Scientist: The target is the addiction module toxin RelE from Xanthomonadaceae: MSATLPAFAAAEFSLGYDVDRFPARQLSMQKCHEAVARGASALGYSTRVDQDQKTLVLHVSAPRADGRSLISYCISAGDQTVFVIQAFDYSGPGNPDVDKVKQRVGAEVRKAAAAR

The starting minibinder is: GPGPDRISSRVVIRVLRSESEEEQARIIARTGARVFARALYEILRDDPSFTDDELRDLVDDSEALAAERLLPVFRELFRLRVAHDARAARRAA

Colleague: All structures and binding effects here are predictions rather than measurements, and they may be mistaken.

Scientist: In round one, is mutating the binder's aspartate 5 to glutamate, isoleucine 13 to glutamine and arginine 17 to lysine bad news for binding?

Colleague: Yes, the prediction is very bad news. In the parent, our best design so far, all three residues form backbone hydrogen bonds with the target, and Ile13 rests against target Leu15. The variant cannot be placed reliably, and no single mutation can be blamed.

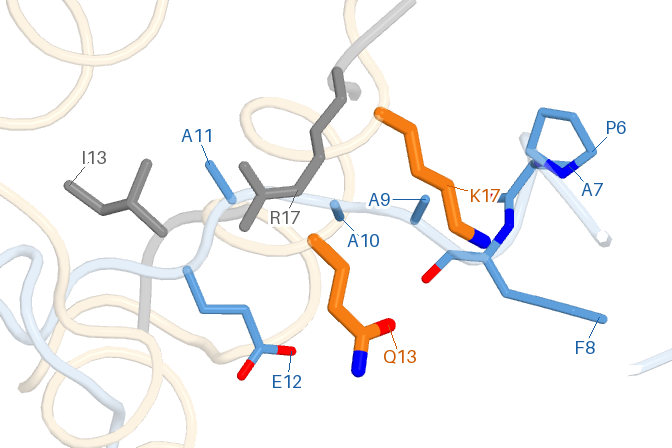
Lys17 and Gln13 overlaid on the parent's pose near target Ala9 to Glu12, with old side chains gray, new ones orange and target residues blue. The close-ups each come from a single predicted structure, whose polar contacts are dashed; the text follows the consensus of the predictions, so the two can differ.

Scientist: Would isoleucine 43 to phenylalanine with arginine 81 to phenylalanine tighten or loosen the grip?

Colleague: Loosen it, as modelled. Phe43 still covers target Val19 to Arg21, and Phe81 reaches beyond target Tyr90 to Phe13 and Pro63, but binder Gly3 loses its hydrogen bond to target Arg21. Extra contact need not mean a better fit.

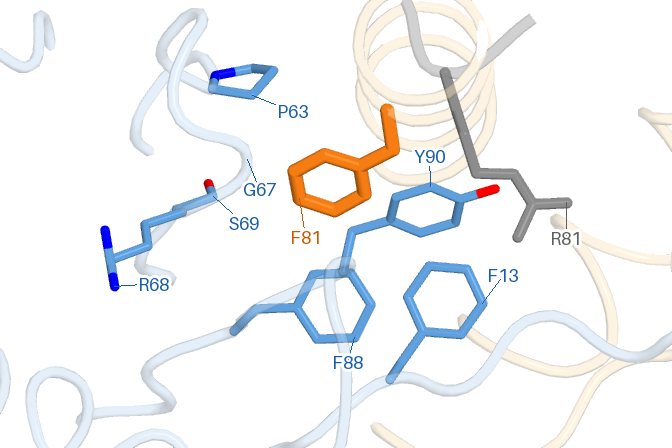
Arginine 81 to phenylalanine, near target Phe13, Pro63 and Tyr90.

Scientist: Where do glycine 1 to glutamine, phenylalanine 36 to arginine and aspartate 47 to glutamate land relative to the parent?

Colleague: Far below it in the predictions, with no dependable pose. Phe36 sits against target Tyr73, Ile75 and Val84. A long, positive side chain may suit that patch poorly, though its effect is not isolated.

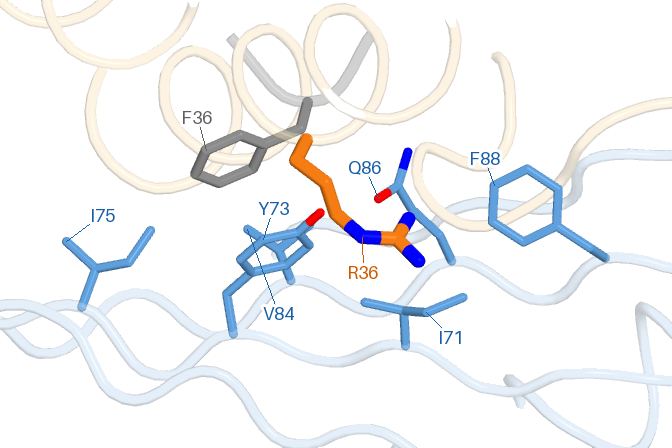
Phenylalanine 36 to arginine, overlaid on the parent's pose near target Tyr73, Ile75 and Val84.

Scientist: Tell me whether serine 9 to tryptophan, isoleucine 13 to methionine and arginine 14 to asparagine gain or lose affinity.

Colleague: They lose predicted affinity. On the binder's strand, positions 9 and 13 give up backbone bonds to target Tyr17 and Phe13, and Asn14 lacks the salt bridge to target Glu12. The strand pairing seems to be disturbed.

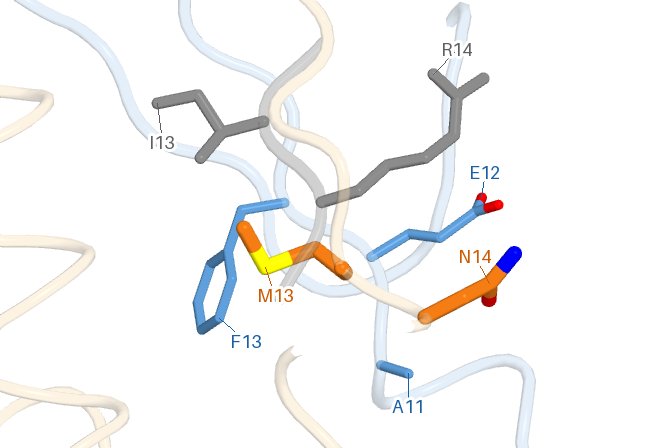
Met13 and Asn14 near target Ala11 to Phe13, with the parent overlaid on the new pose.

Scientist: Could isoleucine 13 to histidine, leucine 70 to tyrosine and leucine 80 to isoleucine cost some grip?

Colleague: Yes, the computed grip loosens. The original residues make nonpolar contacts with target Leu15, Ile71 and Pro63, respectively. Without a trustworthy pose for the variant, the cause stays open.

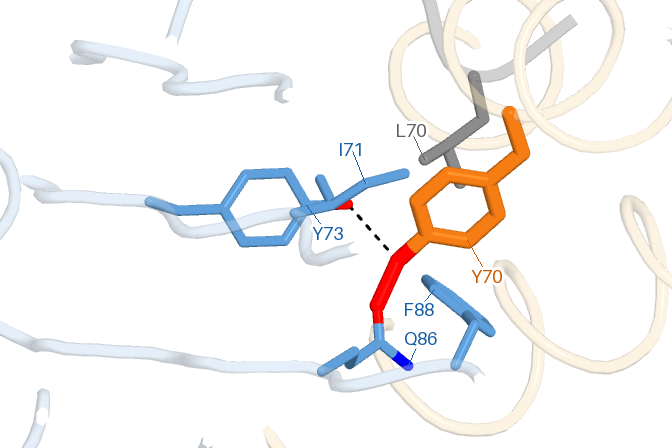
Leucine 70 to tyrosine, near target Ile71, Tyr73 and Phe88.

Scientist: Is serine 8 to threonine bad news?

Colleague: Neither good nor bad, by prediction. Threonine keeps a hydroxyl at this strand position, and the hydrogen bonds to target Asp18 and Lys102 remain.

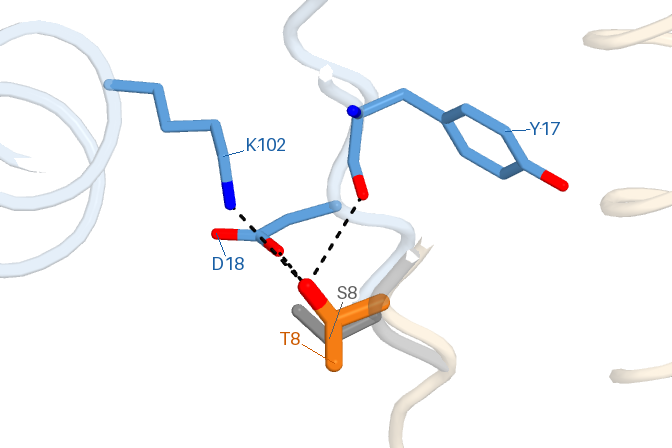
Serine 8 to threonine, near target Asp18 and Lys102.

Scientist: Would serine 9 to glycine tighten or loosen the grip?

Colleague: Tighten it greatly, as predicted, so this becomes the parent. Gly9 keeps the backbone bond to target Tyr17 but no longer presses against that residue. Binder Ile43 gains contact with target Val82, while Ser8 loses its bond to target Lys102. Removing the side chain may let the binder settle more snugly.

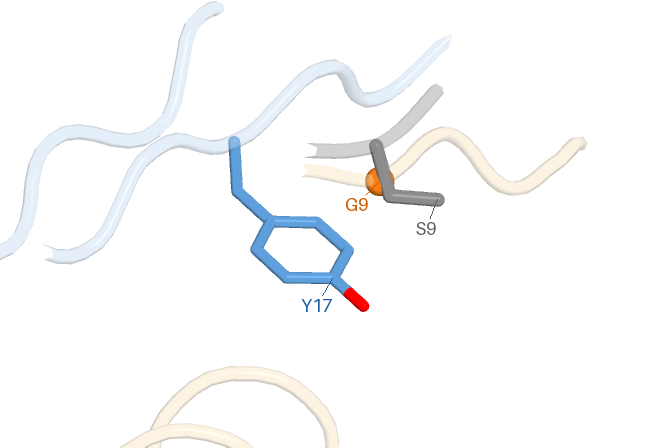
Serine 9 to glycine, beside target Tyr17.

Scientist: Where do glycine 9 to leucine, arginine 10 to glutamine and glycine 32 to arginine land?

Colleague: Far below the parent, and the modelled pose changes. The strand loses its bond to target Tyr17 and its salt bridge to target Asp99, while position 32 in the first helix trades target Gln86 for Tyr90. The glycines may mark places with little room.

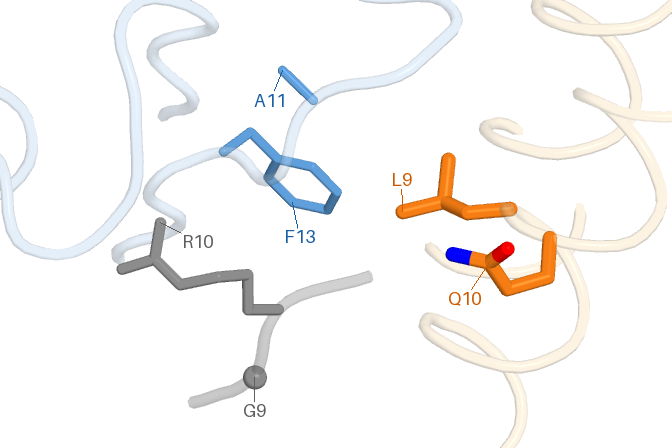
Leu9 and Gln10 with target Ala11 and Phe13, the parent overlaid on the new pose.

Scientist: Do serine 18 to glycine and aspartate 85 to glutamate gain or lose affinity?

Colleague: They lose it, by prediction. Loop position 18 stops grazing target Phe8, and neighbouring Arg17 slips off target Ala11. Position 85 has no lasting contact either way. A floppier loop is one possible explanation.

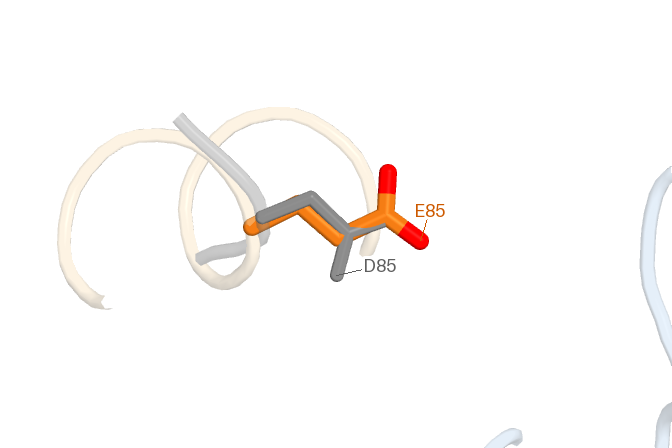
Aspartate 85 to glutamate, with no target residue close enough to draw.

Scientist: Could aspartate 5 to tyrosine and arginine 17 to serine cost some grip?

Colleague: Yes, the grip is expected to loosen. Both loop positions keep their backbone bonds, but Tyr5 swaps the salt bridge to target Arg21 for packing, and Ser17 swaps packing against target Ala9 and Ala11 for a hydrogen bond. Either exchange could be unfavorable.

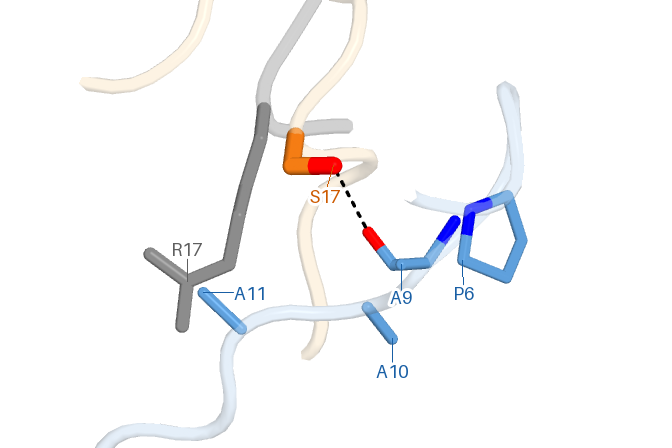
Arginine 17 to serine, near target Ala9 to Ala11.

Scientist: Are arginine 10 to methionine, phenylalanine 36 to valine and aspartate 47 to glutamate bad news?

Colleague: No, predicted binding is about the same. Met10 loses the bridge to target Asp99 but touches Gly16 and Pro93. Val36 retains only target Tyr73, and Glu47 gains a bridge to target Arg21. Gains and losses may cancel.

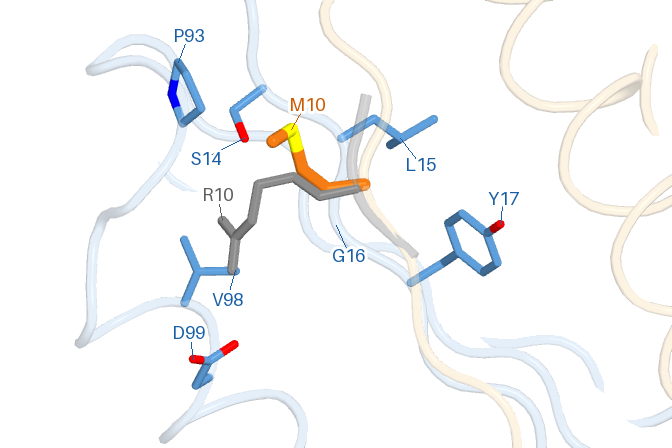
Arginine 10 to methionine, near target Gly16, Pro93 and Asp99.

Scientist: Would glycine 9 to serine, arginine 10 to tyrosine and leucine 58 to lysine tighten or loosen the grip?

Colleague: Loosen it sharply, as computed. Tyr10 trades the bridge to target Asp99 for packing, and Lys58 bonds to the backbone of target Ser76. Ser9 presses against target Tyr17 again and is the likeliest cause, since it reverses round seven.

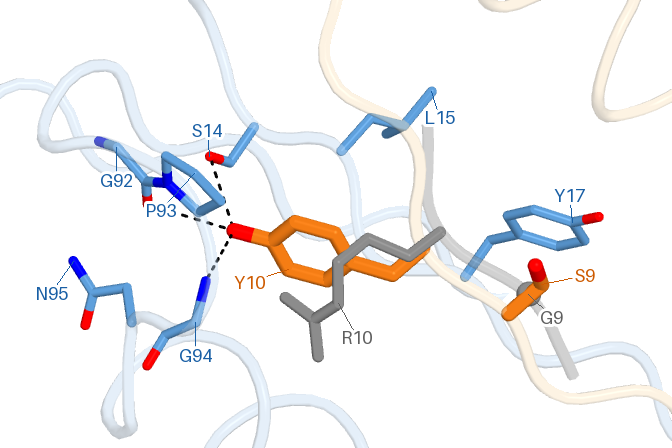
Ser9 and Tyr10 replacing glycine and arginine, near target Tyr17 and Pro93.

Scientist: Where does leucine 40 to asparagine land?

Colleague: Far below the parent in predicted binding. Leu40, in the first helix, nestles against target Ile75 and Val82, whereas Asn40 only brushes Val82. A polar amide probably covers this greasy patch poorly.

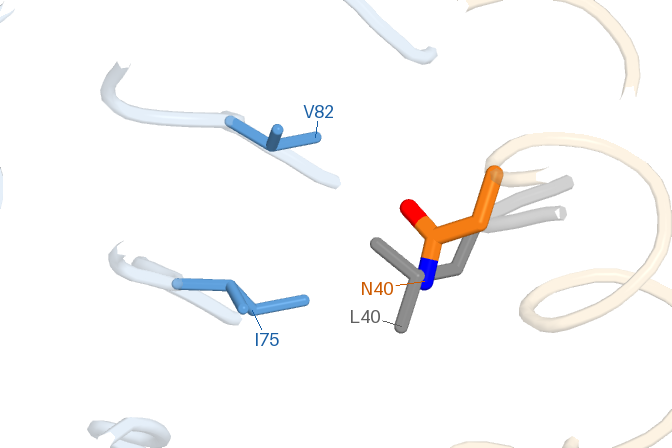
Leucine 40 to asparagine, near target Ile75 and Val82.

Scientist: Tell me whether phenylalanine 50 to leucine, phenylalanine 74 to methionine and phenylalanine 78 to valine gain or lose affinity.

Colleague: They gain predicted affinity, and all three carry forward. Loop residue Leu50 touches target Gly78 as well as Ala77, and binder Ser49 gains a bond to the backbone of target Asp79. In the second helix, Met74 keeps target Phe88, while Val78 hardly reaches target Phe13. The credit belongs to the set.

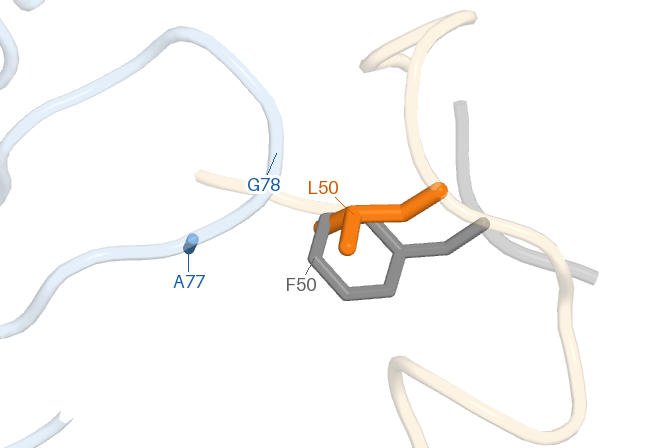
Phenylalanine 50 to leucine, near target Ala77 and Gly78.

Scientist: Could isoleucine 28 to methionine cost some grip?

Colleague: No, the modelled grip holds steady, and the parent stays. Both side chains reach from the first helix to target Phe13 and Phe88, which seem to accept either nonpolar shape.

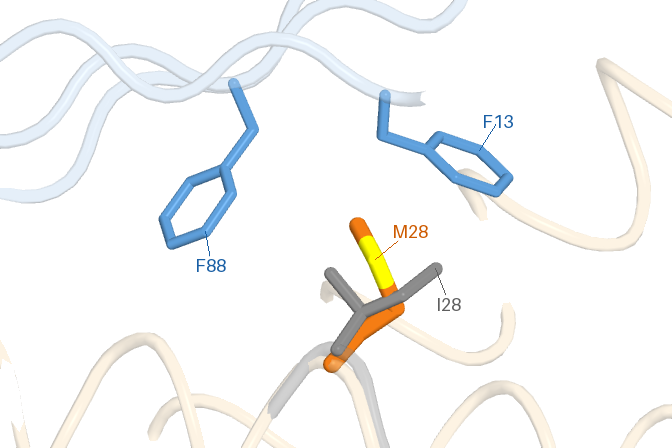
Isoleucine 28 to methionine, near target Phe13 and Phe88.

Scientist: Are glycine 9 to tryptophan, valine 35 to tyrosine and aspartate 47 to lysine bad news?

Colleague: Yes, very bad for predicted binding. Tyr35 keeps valine's contacts with target Leu15 and Tyr17, but Trp9 now also leans on Tyr17, possibly crowding it. Lys47 exchanges one like-charged neighbour, target Asp79, for another, Arg21, and binder Ser49 loses its bond to the target backbone.

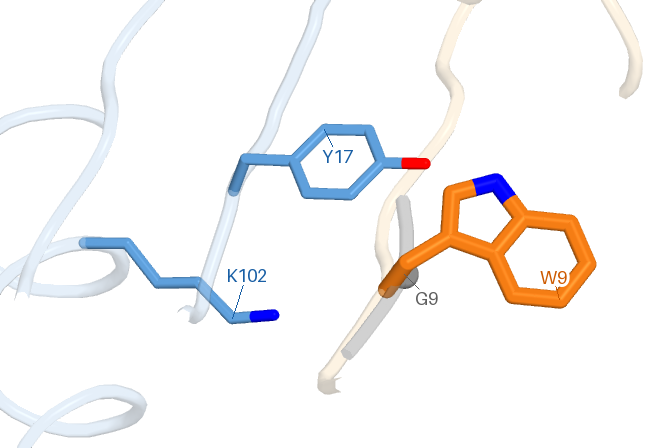
Glycine 9 to tryptophan, near target Tyr17 and Lys102.

Scientist: Would arginine 14 to lysine, phenylalanine 36 to aspartate and leucine 80 to phenylalanine tighten or loosen the grip?

Colleague: Neither, the prediction suggests. Lys14 preserves the bridge to target Glu12. Asp36 leaves target Ile75 and Val84 but hydrogen-bonds to Tyr73 and Gln86, and Phe80 makes fuller contact than leucine around target Gly67 and Tyr90, perhaps compensating.

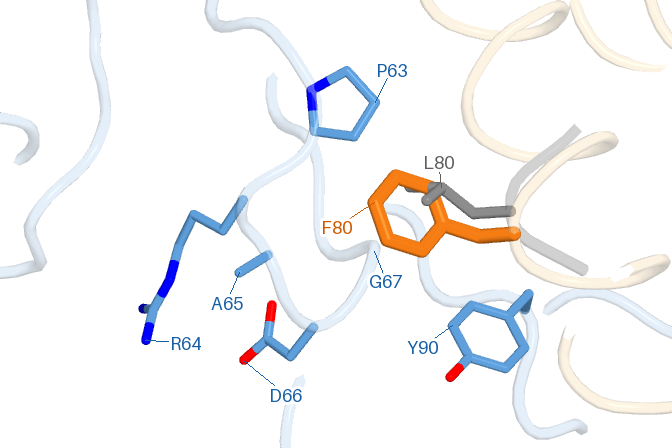
Leucine 80 to phenylalanine, near target Pro63, Gly67 and Tyr90.

Scientist: Where do phenylalanine 36 to leucine and serine 62 to valine land?

Colleague: Above the parent, by prediction, so both are kept. Leu36 holds target Tyr73 and Val84 but releases Ile75. Val62 covers that isoleucine from the second helix, where serine made no lasting contact, so the mutations may complement each other.

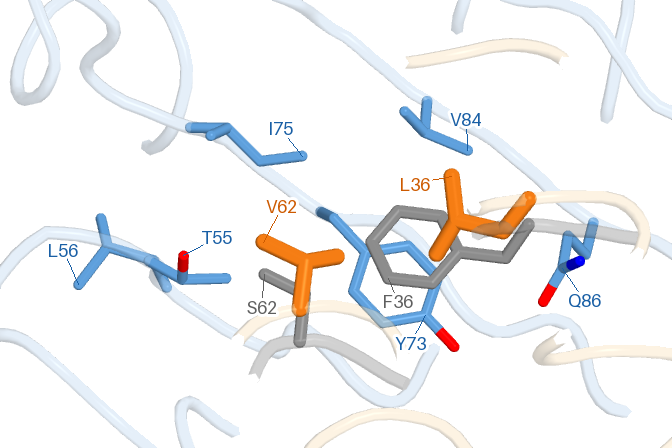
Phenylalanine 36 to leucine and serine 62 to valine, near target Tyr73, Ile75 and Val84.

Scientist: Which design is best overall?

Colleague: The one carrying Gly9, Leu36, Leu50, Val62, Met74 and Val78. Its interface is confidently modelled, and its predicted binding is far better than the start's: GPGPDRISGRVVIRVLRSESEEEQARIIARTGARVLARALYEILRDDPSLTDDELRDLVDDVEALAAERLLPVMRELVRLRVAHDARAARRAA

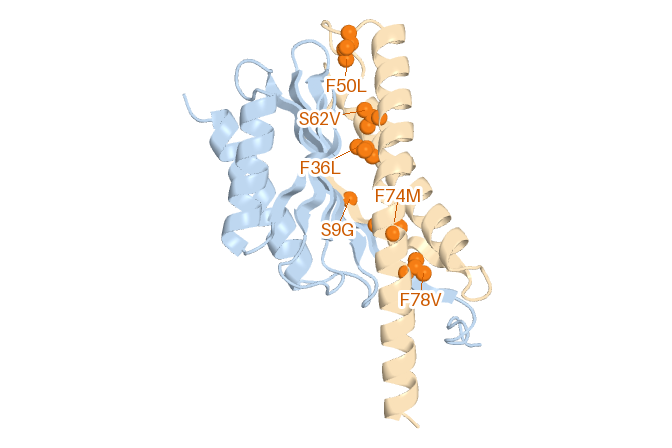
The final complex, with the target pale blue, the binder pale orange and side chains that differ from the start as orange spheres.

Scientist: What does this target want from a binder?

Colleague: The predictions favor a strand and flanking loops that pair with the target's backbone from Ala9 to Arg21, with glycine at binder position 9. Salt bridges accompany it, from binder Asp5, Arg6, Arg10 and Arg14 to target Arg21, Asp18, Asp99 and Glu12, respectively, though Arg10 appears replaceable.

They also favor nonpolar helix side chains over the target's sheet: Leu40 on target Ile75 and Val82, Leu36 together with Val62 nearby, and medium-sized residues at 28 and 74 against target Phe88. They argue against a side chain at 9 or a polar residue at 40. Replacing binder Ile13, Arg17 or Gly32 also looks risky, though those mutations never appear alone.